User: A proline marks the start of a helix in this site on Skp, a bacterial chaperone. What does a minibinder need to fit here?

Target sequence: MVVAAVTTAGGGPVGATLVVGYVDMQRALDAHPKKASSEEALNQFARAKAAELRRLAQNKSPAEQANLARRTQEEILKRRAELLSALDKDIRAAVERVAKRAGVSVVLDRTVVLYGGVDLTDQVVQELQGR

Starting binder: SEEDLSEEEKEVVSILEILFKKLIKIAKSVNYGDDSGAKFFFPNLEILLLLLELVTKDSKKLKDNSTVQYIKKQLEKLSKKSSDKYIKLIFDKD

Predicted complex (target, then binder):
Amino acid sequence: MVVAAVTTAGGGPVGATLVVGYVDMQRALDAHPKKASSEEALNQFARAKAAELRRLAQNKSPAEQANLARRTQEEILKRRAELLSALDKDIRAAVERVAKRAGVSVVLDRTVVLYGGVDLTDQVVQELQGR
Amino acid sequence: SEEDLSEEEKEVVSILEILFKKLIKIAKSVNYGDDSGAKFFFPNLEILLLLLELVTKDSKKLKDNSTVQYIKKQLEKLSKKSSDKYIKLIFDKD
């Protein structure tokens, strides 16, 4: 495992011991308070786009129908990427806040940790849930 | 199929292939044991099934095309088995 330590002029103490933490990112995602609502919003959006495709594809050539379907899928995939990115951004922000409070210098995903480190997962989950 | 396709028909087949490959990627990304992928997979499956229905109903060349037939057979398996084993594989259903 390779960990890059970053020390900024205003961000870290000179000569401080590097403290390594880790987070179970999947567990943080599963505990995110907006996960269920984001999934439901995505499903609702995707179902609406499929219904729209059925309407727009009436009286169109096969090539026009295919291009409409492609664009519809692209819109749905783009929306999913936006929603997942928003959840990931929230999780990373929570990780940063927890790490700063815990004096942790760098945080790894639990999946790359063989031994040691400070487990921040519970604190990140509490942070995401407003506790 | 071995039958010559028009440029428009080639475009349709190419788009079907693109949609199918993306659907398979969605199916593979959902194997982490929660319900989120199932809800996202089905609208995307519906779009591809709808497209297949629309483009093959009046075109025997597209209906009989080997690539179109392959995609259709794969989607029928997914659609029918979506309440059975494949949904468990994709979405940890039940």

Reply: That proline is target P62, at one end of a mostly helical site. The binder's first helix runs along target A63 to L77, while its second stretches from target E39 to P62. Every structure and binding effect discussed here is inferred by computation, not observed.

User: What does L50I do in the binder's second helix?

Reply: It outperforms the starting binder in silico and becomes the working design. Leucine rests against target L53 and R54. Isoleucine keeps both and adds target A50, so branching nearer the backbone seems to suit this patch.

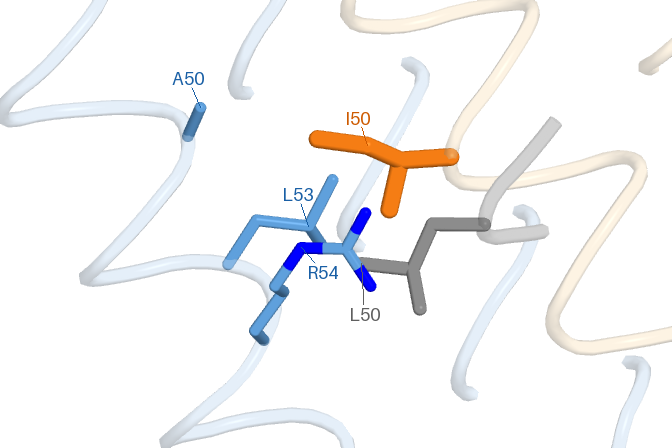
L50I beside target A50, L53 and R54, with the old side chain gray, the new one orange and target residues blue. Dashes in these pictures mark polar contacts in a single prediction; the text counts only contacts that most of the models share.

User: And G37A, in the same helix?

Reply: Predicted binding is essentially unchanged, so glycine stays. It has no stable contact, and alanine's methyl only grazes target R80, while binder L19 loses target R70.

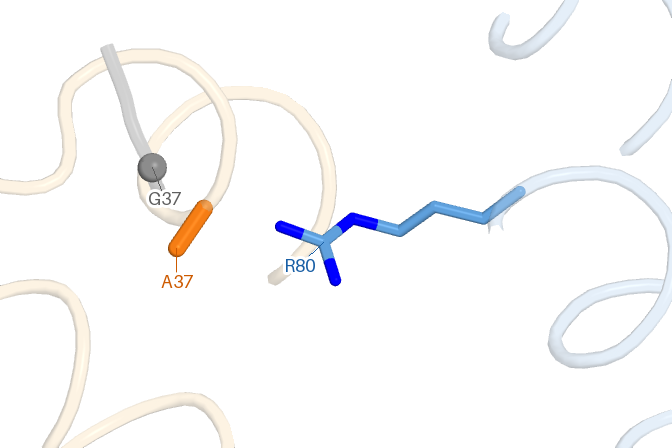
G37A with target R80.

User: How does I15T fare in the first helix?

Reply: It underperforms in silico and is dropped. Isoleucine lies against target A66 and N67, whereas the smaller, more polar threonine keeps only A66. Binder E11 also loses its hydrogen bond to target N67, which a new bond from binder S36 to target K35 apparently cannot offset.

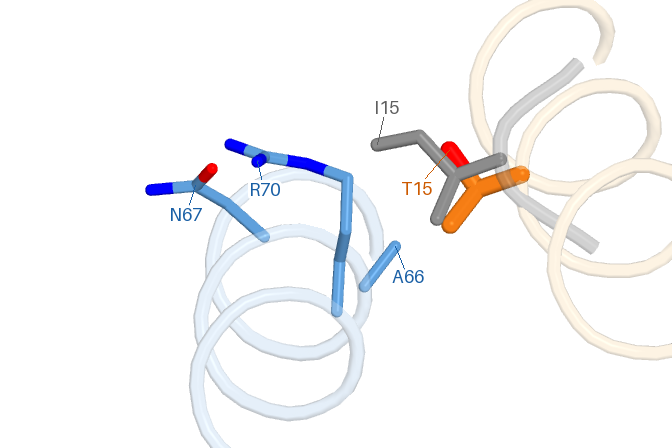
I15T with target A66, N67 and R70.

User: What about Y86R, in the fifth helix?

Reply: The prediction hardly moves, and tyrosine remains. Neither side chain makes lasting contact with Skp.

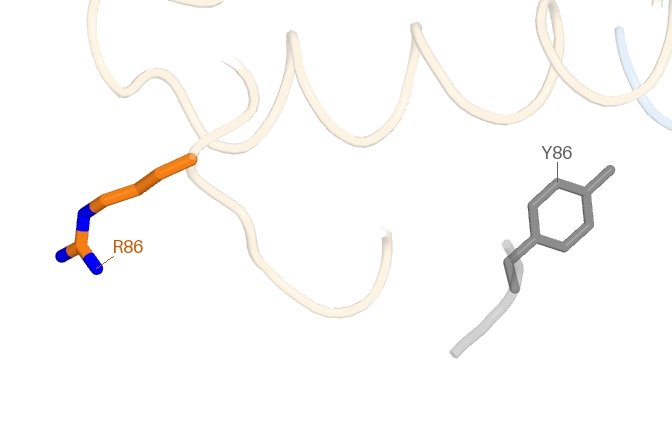
Y86R, with the old binder overlaid on the new pose and no target residue near enough to draw.

User: The next round combines E8M/V55I, one in each contacting helix.

Reply: The pair is predicted to diminish binding and is discarded. Glutamate hydrogen-bonds to target S61 and the A63 backbone, while methionine merely leans on P62 and A63. Valine sits against target P62, but isoleucine only brushes P62 and Q65. Binder E11 and I15 also lose target N67, despite gains near target Q26 and K35. Neither mutation can be blamed alone.

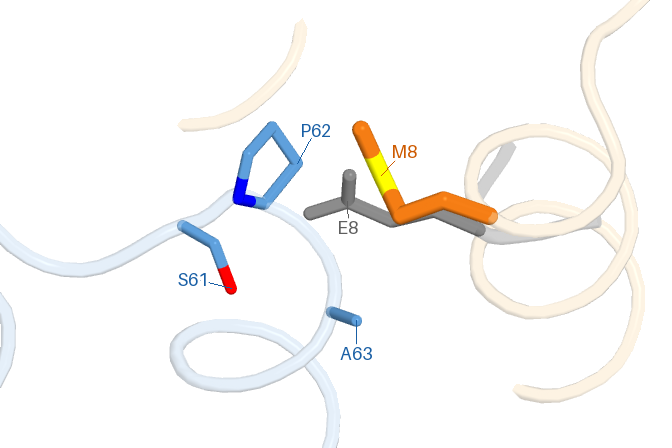
E8M with target S61, P62 and A63.

User: What happens with E11D/L51K?

Reply: It underperforms badly in silico and is rejected. No reliable pose emerges, so the new contacts are unknown. Shortening binder E11 may break its bond to target N67, and lysine may bring a charge into leucine's seat on target Q65, A66 and A69.

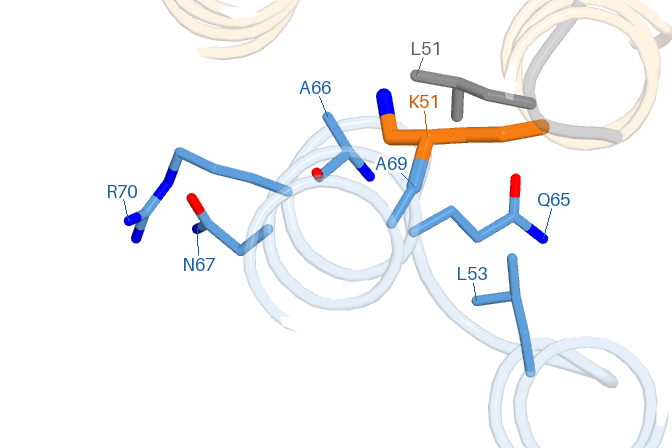
L51K amid target L53, Q65, A66, N67, A69 and R70.

User: And L51Y alone?

Reply: Predicted binding falls sharply, with no trustworthy pose, so leucine stays. Its seat on target Q65, A66 and A69 probably cannot accommodate a large ring with a polar tip.

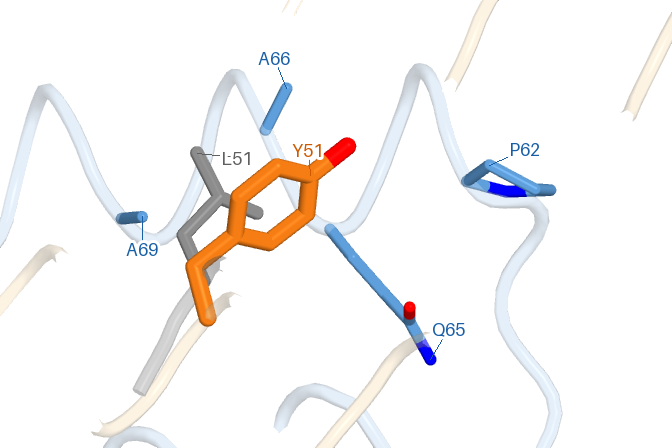
L51Y near target P62, Q65, A66 and A69.

User: What does I26V do in the first helix?

Reply: It performs on a par with the working design in silico and is not adopted. Isoleucine skims target L77 and R80, and valine settles against R80, suggesting that either fits this edge.

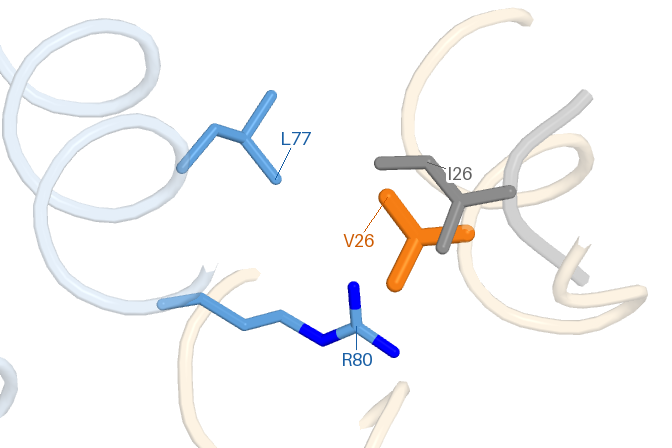
I26V with target L77 and R80.

User: How about S36R, early in the second helix?

Reply: There is no clear predicted change, and serine is retained. Its hydrogen bond to target D30 disappears, and arginine finds no steady partner. Binder L19 and N44 gain contacts with target Q73, which may compensate.

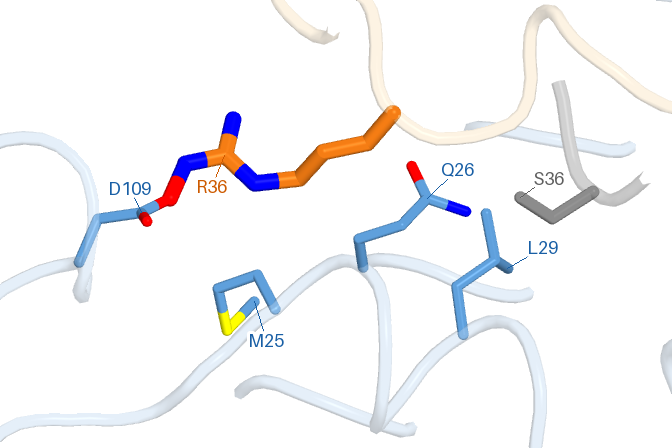
S36R near target M25, Q26, L29 and D109, with the old binder overlaid on the new pose.

User: What comes of I15Q/I26V?

Reply: This combination is predicted to diminish binding greatly and is set aside. Like threonine, glutamine keeps target A66 but loses N67, and binder E11's bond to N67 goes too. Valine skims target L77 and R80 as isoleucine does. Since I26V alone is neutral, a polar residue at binder position 15 is the likelier cause.

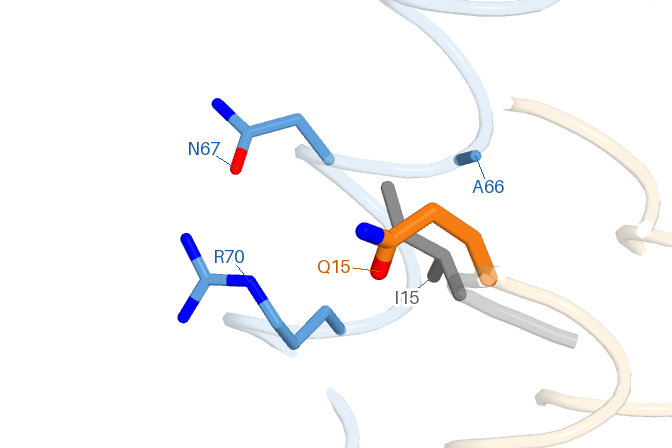
I15Q with target A66, N67 and R70.

User: And E11H/F40L?

Reply: Together they underperform in silico, and neither is kept. Histidine preserves the bond to target N67 and adds contact with A63. In the second helix, phenylalanine spans target S38, E39, L42, R80, L84 and L87, with a backbone hydrogen bond to R80, while leucine retains only packing against E39 and R80. That shrinkage is a plausible cause, though this round does not isolate it.

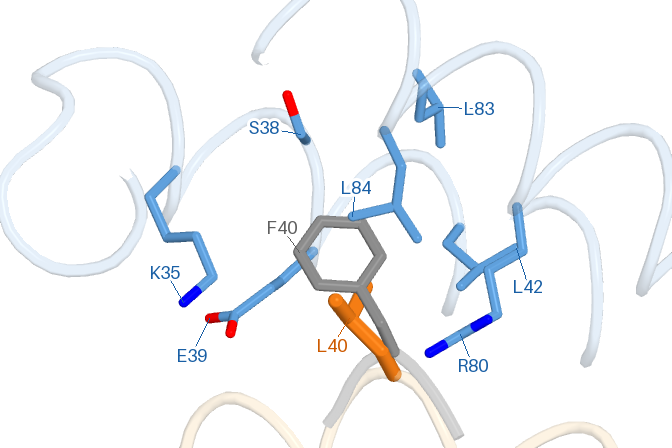
F40L among target K35, S38, E39, L42, R80, L83 and L84.

User: What is the effect of V55Y?

Reply: A drop in binding is predicted, so valine stays. Valine touches target P62 alone. Tyrosine adds Q65 and a hydrogen bond to the P62 backbone, but the binder takes a different pose, perhaps to make room for the ring.

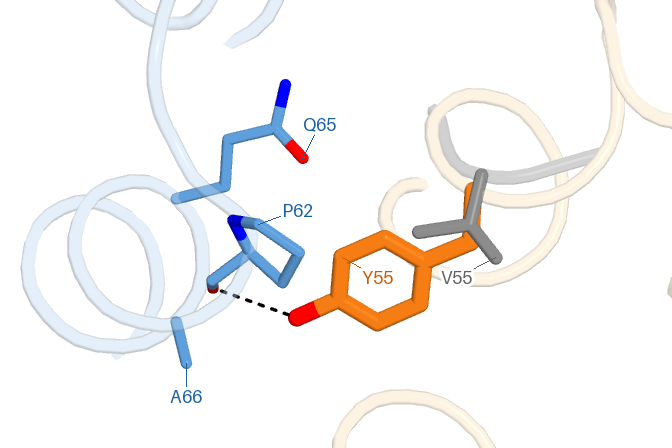
V55Y near target P62, Q65 and A66, with the old binder overlaid on the new pose.

User: How does E8R do?

Reply: It underperforms by a wide margin in silico and is discarded. Glutamate's bonds to target S61 and the A63 backbone vanish, and arginine just grazes A63. Exposed backbone NH groups at the start of a helix favor an acceptor with negative charge, which likely explains why arginine is a poor substitute.

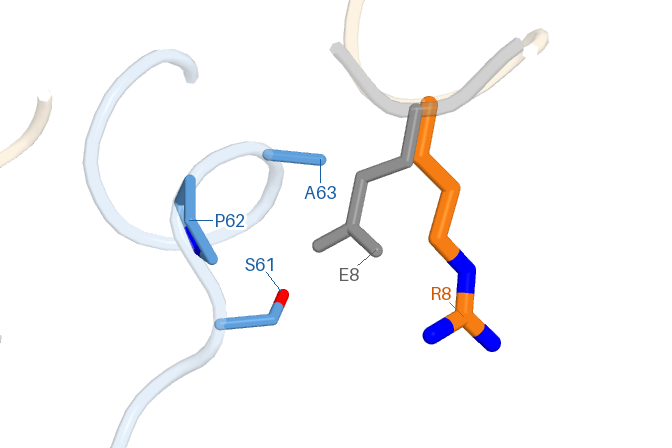
E8R with target S61, P62 and A63.

User: What about L54F, late in the second helix?

Reply: In silico it is about even with the working design, which keeps leucine. Leucine lightly touches target A57 and Q65, while phenylalanine lies against both, plus R54 and Q58. The contacts do not explain why this brings no gain.

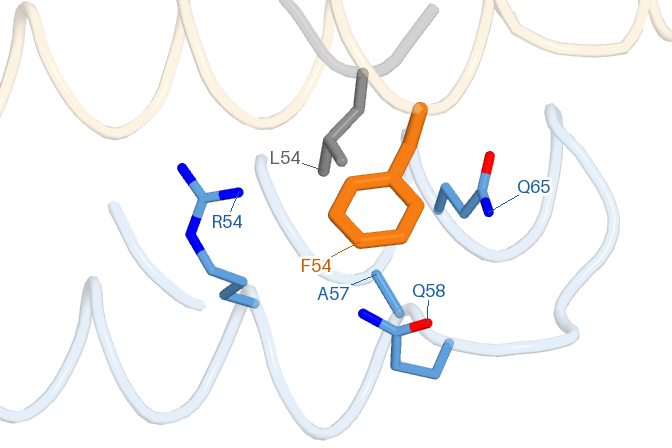
L54F with target R54, A57, Q58 and Q65.

User: And F40E/L51W?

Reply: A steep loss of binding is predicted, with no dependable pose, and both are dropped. Glutamate would put a charge near target L42, L84 and acidic E39. Tryptophan would probably crowd leucine's place at target A66 and A69. Either could be responsible.

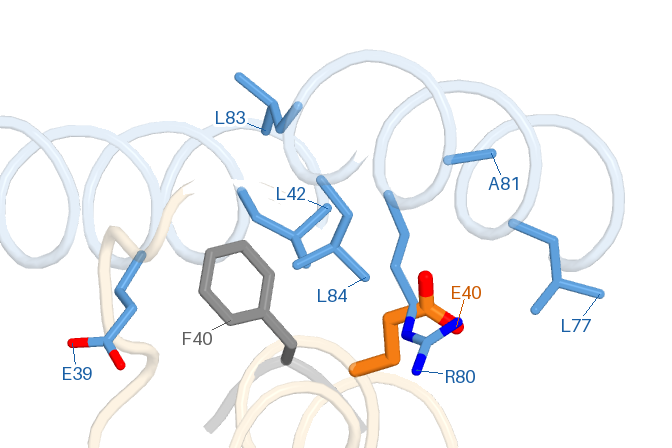
F40E overlaid on the earlier design's pose, near target E39, L42, L77, R80, A81, L83 and L84.

User: What does V55F give?

Reply: It underperforms severely in silico and is not carried forward. Valine's contact with target P62 gives way to an uncertain pose. Taken with tyrosine's result, this suggests little room for an aromatic ring.

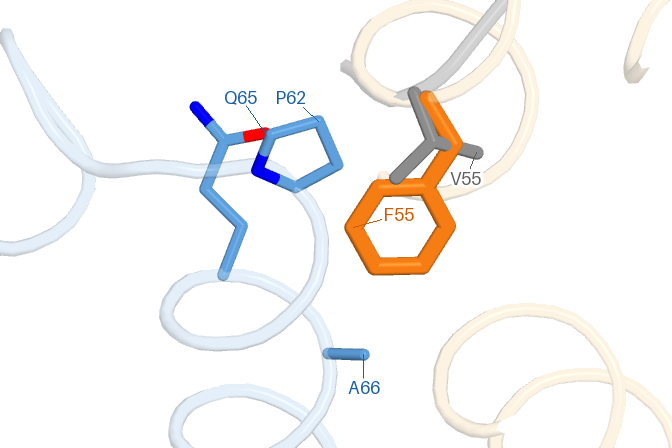
V55F overlaid on the earlier design's pose, near target P62, Q65 and A66.

User: How does D34S/N44P turn out?

Reply: The pair is predicted to boost binding and joins L50I in the working design. In the binder's loop, aspartate sits near the like charge of target D30, whereas serine hydrogen-bonds to D30 and Q26. In the second helix, asparagine touches target L77, while proline nestles against I76 and L77 and its backbone hydrogen-bonds to Q73. Relieved repulsion and added nonpolar packing could both help, but their shares are unknown.

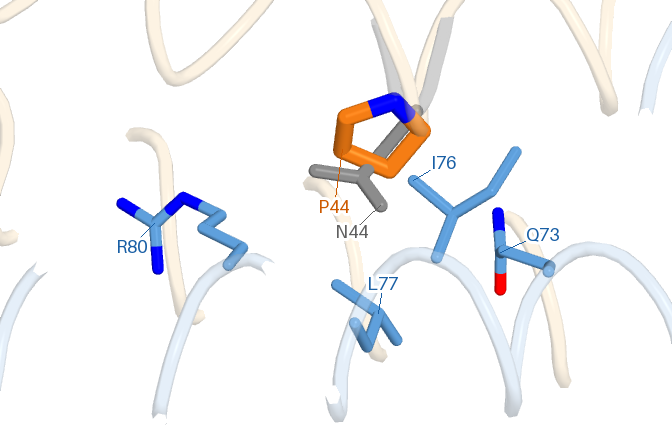
N44P with target Q73, I76, L77 and R80.

User: And I47L, in the middle of that helix?

Reply: Predicted binding holds level, so isoleucine remains. Both residues contact target A50, L53, T72, Q73 and I76, though leucine misses A69. Elsewhere, gains such as binder F40 reaching target L87 seem to balance losses such as binder K22's salt bridge to target E74.

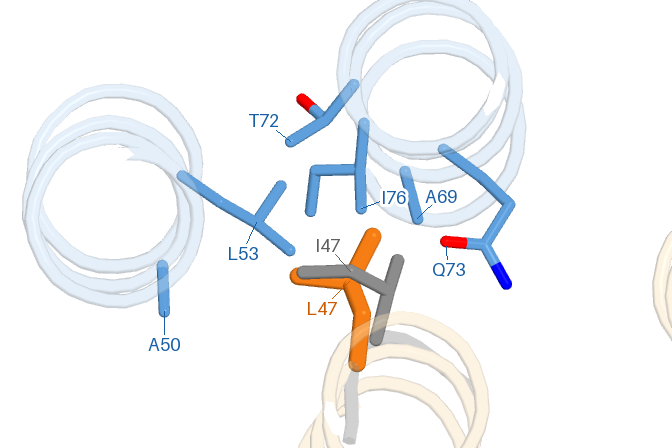
I47L among target A50, L53, A69, T72, Q73 and I76.

User: Which design comes out best overall?

Reply: The one carrying D34S/N44P/L50I. It far outperforms the starting binder in silico, and its interface is modelled with confidence.

Final binder: SEEDLSEEEKEVVSILEILFKKLIKIAKSVNYGSDSGAKFFFPPLEILLILLELVTKDSKKLKDNSTVQYIKKQLEKLSKKSSDKYIKLIFDKD

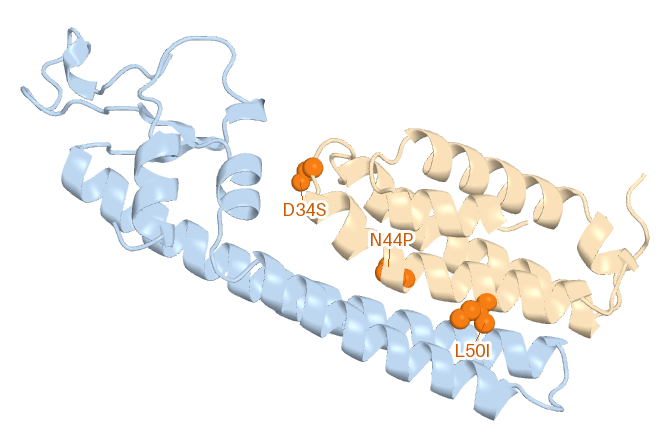
The whole final complex, with the target pale blue, the binder pale orange and side chains that differ from the start as orange spheres.

User: So what does this target want from a binder?

Reply: The predictions favor a nonpolar core with shapes matched to the site. That means binder I15 against target A66 and N67, L51 on target A66 and A69, and a compact V55 at target P62. Binder position 50 prefers isoleucine to leucine, while 47 accepts either. The broad ring of binder F40 appears to suit target L42 and L84, although it is never changed alone.

Around that core, they favor an acidic binder E8 at target S61 and A63, and a hydrogen bond from binder position 11 to target N67. Binder S34 beside target D30 and P44 against target I76 and L77 are favored as a pair.

They disfavor arginine at binder position 8, polar residues at 15, and aromatic rings at 51 or 55. The substitutions at binder positions 26, 36, 37, 54 and 86 make little predicted difference, and extra contacts offer no expected gain in themselves, especially when the pose shifts.